Fitting a nanobody to a Bacteroidota esterase

A phenylalanine on a helix of the target, an esterase from Bacteroidota, is the landmark of this site. The starting nanobody gathers aromatic and aliphatic side chains around its ring and around a nearby target leucine. All structures and binding outcomes here are computed predictions, not measurements.

Target sequence: MLLCALLSGLFFYHKGAQRKSQRHSKEINLDMSFTAKYTVGIGDINYGGHLGNDKALIIFHDARIQFLNNFGLTELNIGESKGIIMVDAQIKYLGQVSLHDELEVDINIEVENTKKFVVNYLVKNAKTHKDVISGTTGMLCFDYTDQKVKQLPETFVNLFE

Starting nanobody: QVQLVESGGGLVQPGGSLRLSCAASGSNYRVFGSGWYRQAPGKQRELVAHIRWNGKIKYADSVKGRFTISRDNAKNTVYLQMNSLKPEDTAVYYCNEIFVSDDPSVPPGAGLGKSWGQGTQVTVSS

The predicted pose of the binder on its target:
């Protein structure tokens, strides 16, 4: 089974397998990033054969979902039945993205205050290892049942601080 | 679900060393962080050191340079090496793990939790 039924260190083993870049040995035991994967599809490409301007946010969204799922979370529930909404975004286009490119999206999270966190994205071409997109999304803790902004769950904050 | 057992505490003279161990057991979970906390009599429990899912380590200012946290993933055990111990380090030391349940009966987001050991006494005294 892909889950590596070995009981110990399951989560930490994913770090080594995800980092087949040219700098493998410098990825030390003290600083792990989560890396999502994304394959560029025809729906991502505009008529001119380039990544559509709006598609960076789709790539970020897909990666953010993968990231949350890795912790057993969803955008509707990051603990205590509280969800998240995106309130801002910044995107920087660094390089070319073509159809069928395999992308790796490195994600980290910064808690800004009791209600908000920022997701940082660095998108690389998996074959060339070049950075192609970077950016951020601001995420606010949001209770969809009463439509109100809420404090982030303590255990969620503890994952990242 | 996740059971934590600390060991390695005891009585030691100032300047001495101890190594605490925390063995984790259980099934159907993934660990996303491990740490050591301590509680002296009459005081609140405070962080000593932790390792997060991304590998980052944080130490309380009072123990930097003297204590070292590490984790052996193969043994599912987290350690705290305590050197240059001071009377102020006297406390019950607790290990802690942040985990997510893989039990399919647990809804997403509801399986994120923390588990604590029962604690081990460290006493630094002449």
């Amino acid at each position: 089974m892909l889950l590596c039924a070995l009981l110990s260190g399951l989560f930490f083993y994913h770090k080594g397998a995800q980092r087949k870049s040219q700098r493998h040995s410098k990825e030390i035991n003290l600083d792990m990033s989560f890396t999502a994967k994304y394959t560029v599809g025809i729906g991502d490409i505009n008529y001119g054969g380039h990544l559509g301007n709006d598609k960076a946010l789709i790539i970020f969204h897909d990666a953010r979902i993968q990231f949350l799922n890795n912790f057993g979370l969803t955008e509707l529930n990051i603990g205590e039945s509280k969800g998240i909404i995106m309130v801002d975004a910044q995107i920087k286009y660094l390089g070319q993205v073509s159809l069928h490119d395999e992308l790796e999206v490195d994600i980290n999270i910064e808690v800004e205050n009791t209600k908000k966190f920022v997701v940082n994205y660095l998108v690389k071409n998996a074959k060339t290892h070049k950075d192609v997109i970077s950016g951020t999304t601001g995420m606010l803790c949001f209770d969809y049942t009463d439509q109100k902004v809420k404090q982030l769950p303590e255990t969620f904050v503890n994952l990242f601080e | 679900q996740v059971q934590l057992v600390e060991s390695g505490g005891g009585l030691v003279q100032p300047g001495g060393s101890l190594r605490l161990s925390c063995a984790a057991s259980g099934s159907n979970y993934r660990v996303f962080g491990s740490g050591w906390y301590r509680q002296a009599p009459g005081k609140q429990r405070e962080l000593v050191a932790h390792i997060r899912w991304n590998g980052k380590i944080k130490y309380a200012d009072s123990v930097k340079g003297r204590f070292t946290i590490s984790r052996d993933n193969a043994k599912n055990t987290v350690y705290l090496q305590m050197n240059s111990l001071k009377p102020e380090d006297t406390a019950v030391y607790y290990c802690n793990e942040i985990f997510v349940s893989d039990d399919p009966s647990v809804p997403p987001g509801a399986g994120l939790g923390k588990s604590w050991g029962q604690g081990t006494q460290v006493t630094v005294s002449s």

That phenylalanine is the target's F71, and the leucine is L159. The binder's F32 in CDR1 and W53 in CDR2 rest against both. From CDR3, V100 meets F71, while I98 and L112 meet L159. Hydrogen bonds to the target's N70, G72, N77 and N158 border this hydrophobic patch. Each design makes one replacement in the template, meaning the best binder so far.

Design 1. In terms of binding the target, P to N at position 108 presumably makes the binder inferior to the template. This CDR3 proline lies against the target's T74, and its backbone hydrogen-bonds to N77. The asparagine variant cannot be placed reliably, but losing the ring may cost both packing and loop stiffness.

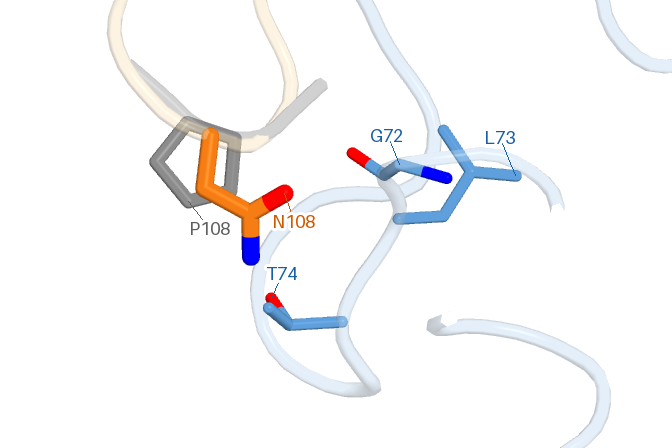
P to N at position 108, overlaid on the template's pose, with the old side chain gray, the new one orange and target G72, L73 and T74 blue. In every panel, a dashed line is a polar contact in that particular model; a bond that most other predictions lack is treated as absent in the text.

Design 2. In this binder, R to Y at position 30 reduces predicted binding. The CDR1 arginine hydrogen-bonds to the backbone of the target's N70. No dependable pose emerges for tyrosine, whose stiff ring may be unable to copy arginine's flexible reach.

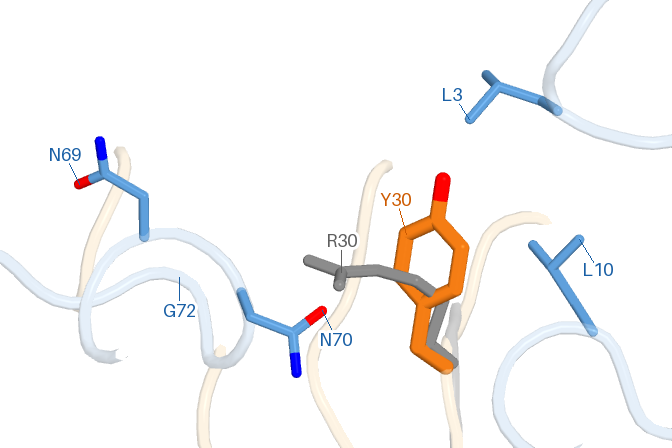
R to Y at position 30, overlaid on the template's pose, with target N69, N70 and G72.

Design 3. Modelled binding with G to I at position 113 worsens. This CDR3 glycine only grazes the target's T155, and the isoleucine's placement is uncertain, so the contacts do not explain the loss.

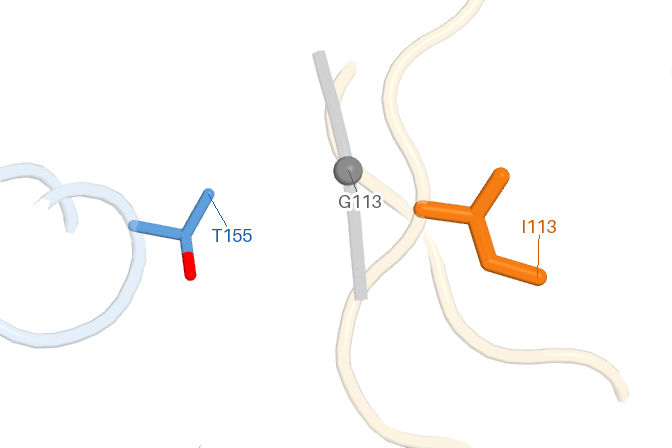
G to I at position 113, with target T155.

Design 4. Replacing R with L at position 52 is predicted to leave the binder inferior to the template. This CDR2 arginine hydrogen-bonds to the backbone of the target's N158. A leucine side chain cannot make that bond, which may matter in this template, though the variant's pose is unresolved.

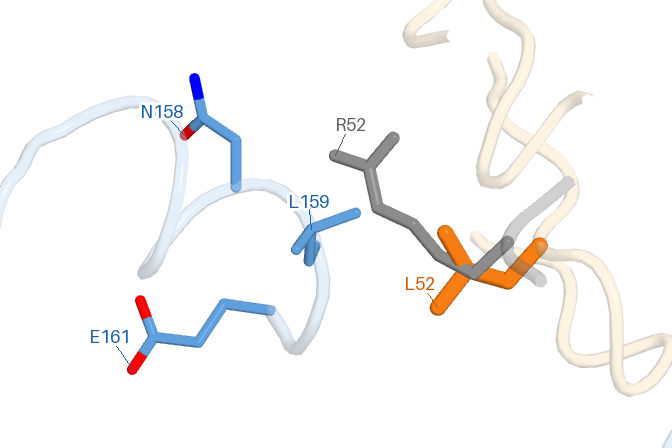
R to L at position 52, overlaid on the template's pose, with target N158, L159 and E161.

Design 5. L to R at position 112 is expected to reduce binding. The leucine nestles among the target's L73, T155 and L159. Arginine yields no trustworthy pose, and its charge is probably a poor match for these largely nonpolar surroundings.

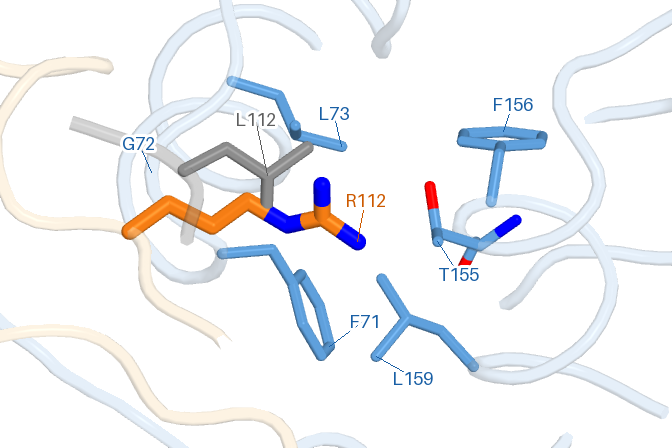
L to R at position 112, with target L73, T155 and L159.

Design 6. Predicted binding with G to D at position 113 holds, and the template stays as it is. Glycine has only its faint contact with the target's T155 to lose, and aspartate cannot be placed with confidence. The position evidently does not require glycine, so isoleucine's trouble may lie in its branched, greasy bulk.

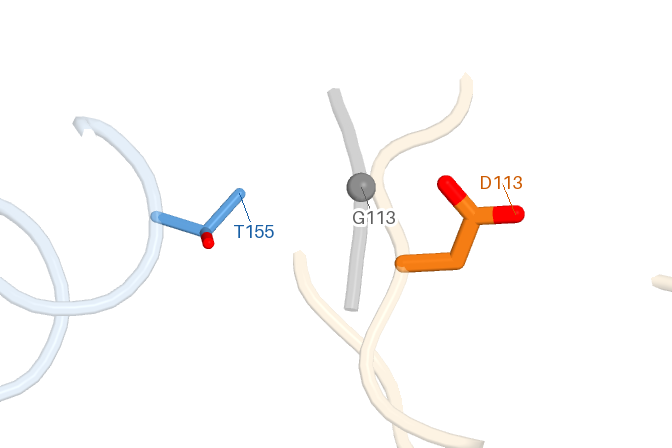
G to D at position 113, with target T155.

Design 7. L to V at position 112 gives a binder computed to be inferior to the template. Valine is hydrophobic but shorter than leucine. Its pose is uncertain, but it plausibly fails to span the target's L73, T155 and L159 as leucine does.

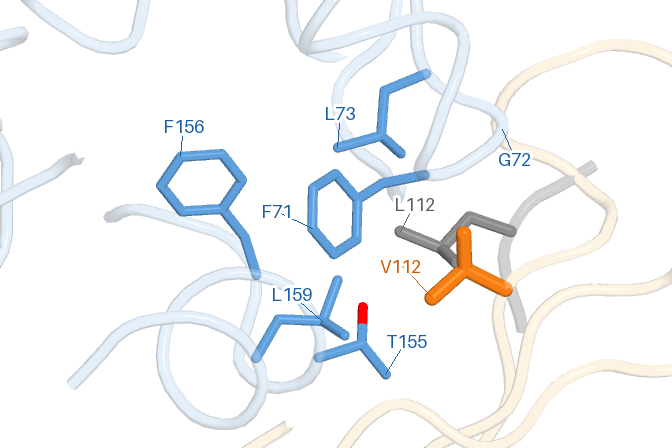
L to V at position 112, with target L73, T155 and L159.

Design 8. In this binder, G to R at position 109 lowers modelled binding. The glycine makes a backbone-to-backbone hydrogen bond with G72 in a target loop. There is no reliable structure for the variant, but such a close approach may leave little room for a long side chain.

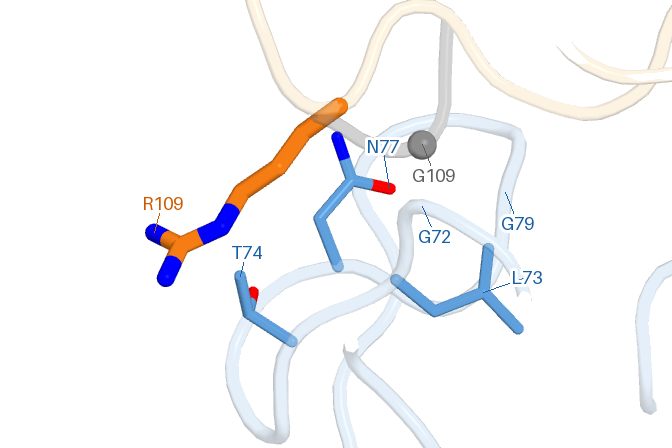
G to R at position 109, overlaid on the template's pose, with target G72, T74 and N77.

Design 9. Binding with L to A at position 112 is predicted to worsen. Alanine lacks most of the side chain that meets the target's L73, T155 and L159, and its pose is unsettled. Together with arginine and valine, it suggests that this spot needs both length and hydrophobicity.

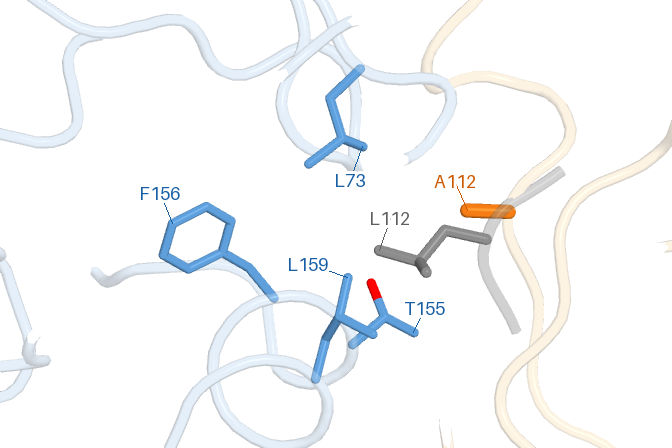
L to A at position 112, with target L73, T155 and L159.

Design 10. In terms of predicted binding, K to Q at position 114 makes the binder superior to the template. The CDR3 lysine only brushes the target's E154, T155 and N158, whereas glutamine hydrogen-bonds to E154. The pose shifts: the binder's W53 loses its bond to the target's L159 backbone, and the binder's N54 and P108 stop packing against the target's M32 and T74, respectively. A well-placed amide may outweigh those losses. This design becomes the template.

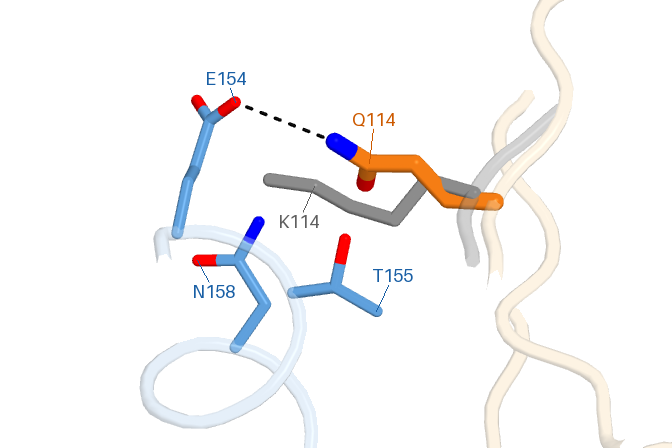
K to Q at position 114, the old binder overlaid on the new pose, with target E154, T155 and N158.

Design 11. R to H at position 30 sharply reduces expected binding. In the template, arginine still bonds to the target's N70 backbone. Histidine has no dependable pose and, like tyrosine, may lack the reach and geometry for that bond.

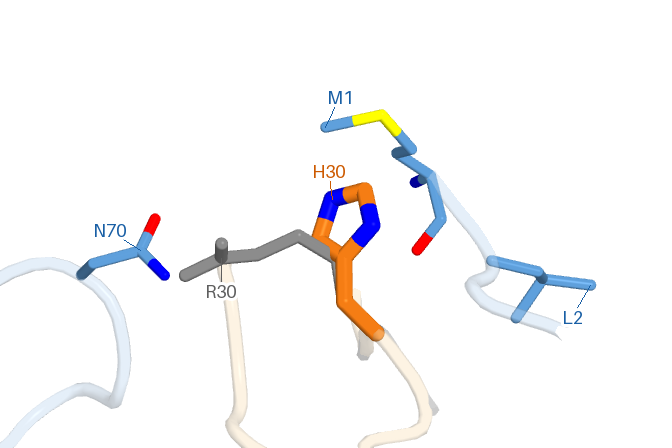
R to H at position 30, overlaid on the template's pose, with target M1, L2 and N70.

Design 12. Computed binding with A to E at position 110 improves. Both residues merely skim the target's G72 and N77, so their own contacts do not explain the gain. The pose shifts, however, and the neighbouring G111 in CDR3 gains a backbone-to-backbone hydrogen bond with the target's G72, suggesting an indirect benefit. E110 joins Q114 in the template.

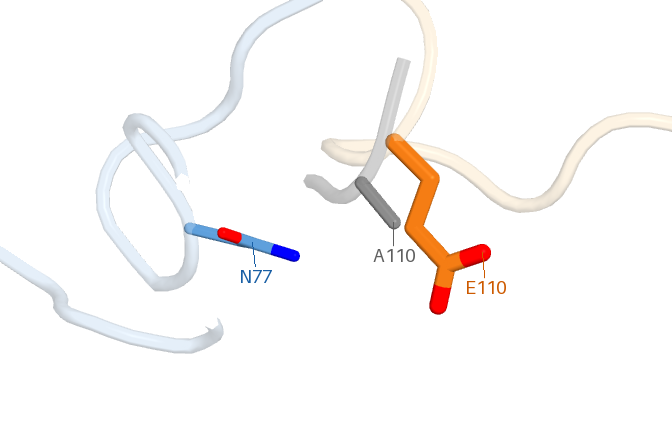
A to E at position 110, with target N77.

Design 13. R to L at position 52, made in the current template, leaves predicted binding on par with it. Here arginine lies against the target's E161 and bonds to its backbone. Leucine instead meets the target's F160, and in the shifted pose the binder's W53 regains its bond to the L159 backbone. That compensation may be why the outcome differs from design 4. The template keeps R52.

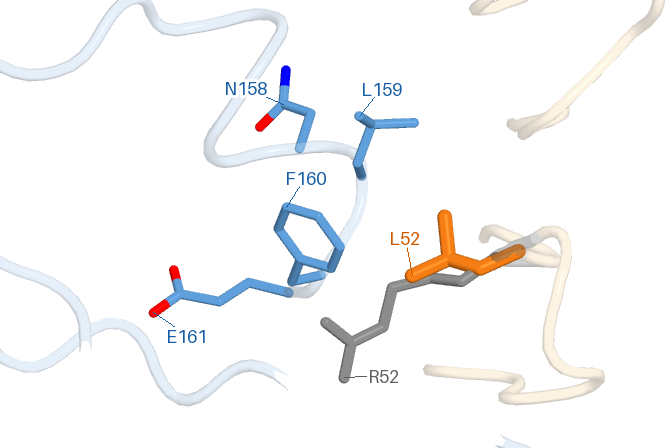
R to L at position 52, the old binder overlaid on the new pose, with target F160 and E161.

Design 14. In this binder, G to Y at position 109 greatly reduces predicted binding. The glycine's backbone now hydrogen-bonds to the target's N77. Tyrosine cannot be placed reliably, but as with arginine here, a large side chain probably crowds the target loop or distorts CDR3.

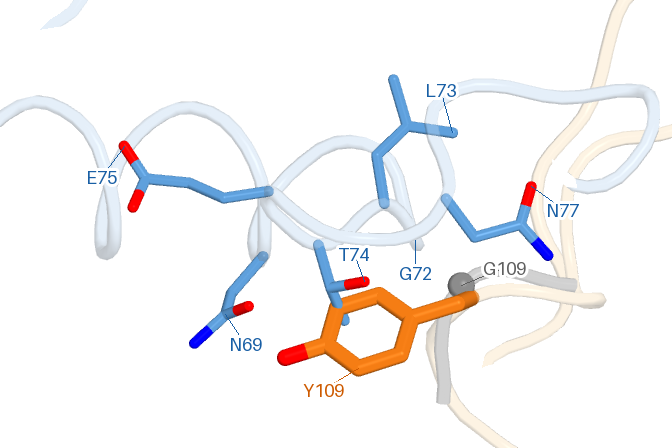
G to Y at position 109, overlaid on the template's pose, with target G72, T74 and N77.

Design 15. Modelled binding with F to P at position 32 improves greatly. In the template, phenylalanine packs only against the target's F71, while proline meets M32, F71 and L159. As the pose shifts, the binder's R30 also settles against M32, and its R52 and framework Y37 gain hydrogen bonds to the target's N158. The binder's W53 loses its contact with the target's S33, and G109 loses its bond to N77. The compact ring may let the surfaces fit more closely. The replacement is kept.

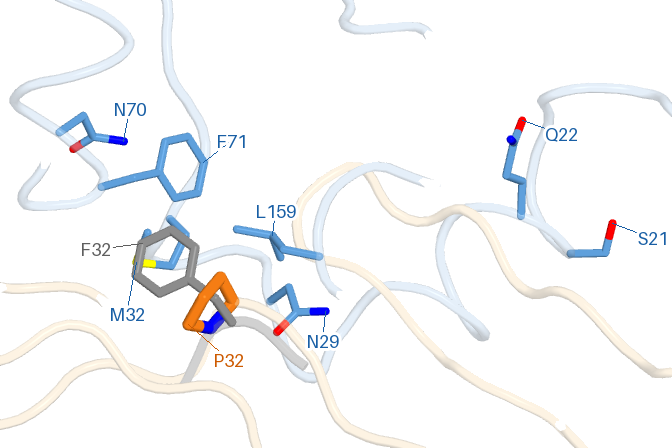
F to P at position 32, with target M32, F71 and L159.

The best binder is design 15, which carries F to P at position 32, A to E at position 110 and K to Q at position 114. It is predicted to bind far better than the starting nanobody, and its interface is modelled with confidence.

Final nanobody: QVQLVESGGGLVQPGGSLRLSCAASGSNYRVPGSGWYRQAPGKQRELVAHIRWNGKIKYADSVKGRFTISRDNAKNTVYLQMNSLKPEDTAVYYCNEIFVSDDPSVPPGEGLGQSWGQGTQVTVSS

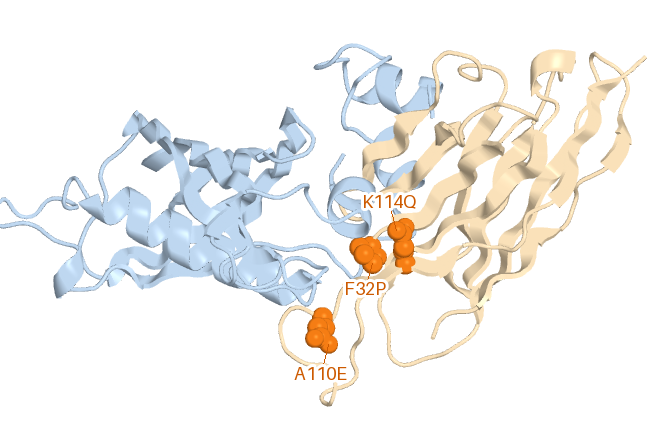
The final complex, with the target pale blue, the binder pale orange and the replaced side chains P32, E110 and Q114 as orange spheres.

So what does this target want? The predictions favor close hydrophobic cover over its F71 and L159. The binder supplies this with a compact proline at 32, a broad tryptophan at 53, and aliphatic side chains at 98, 100 and 112, although the case for W53, I98 and V100 rests on contacts alone.

Around that core, they favor hydrogen-bonding side chains: arginine at 30 for the target's N70, and glutamine at 114, which ends up bonded to the target's T155 and N158. The binder's Y37, R52 and N96 also converge on N158. Glycines at 109 and 111 bring the CDR3 backbone against the target's G72, and glutamate is preferred to alanine between them.

The predictions argue against tyrosine or histidine at 30, large side chains at 109, shorter or charged ones at 112, asparagine at 108 and isoleucine at 113. Leucine at 52 is costly in one template and neutral in another, so a replacement is best judged in the binder that will carry it.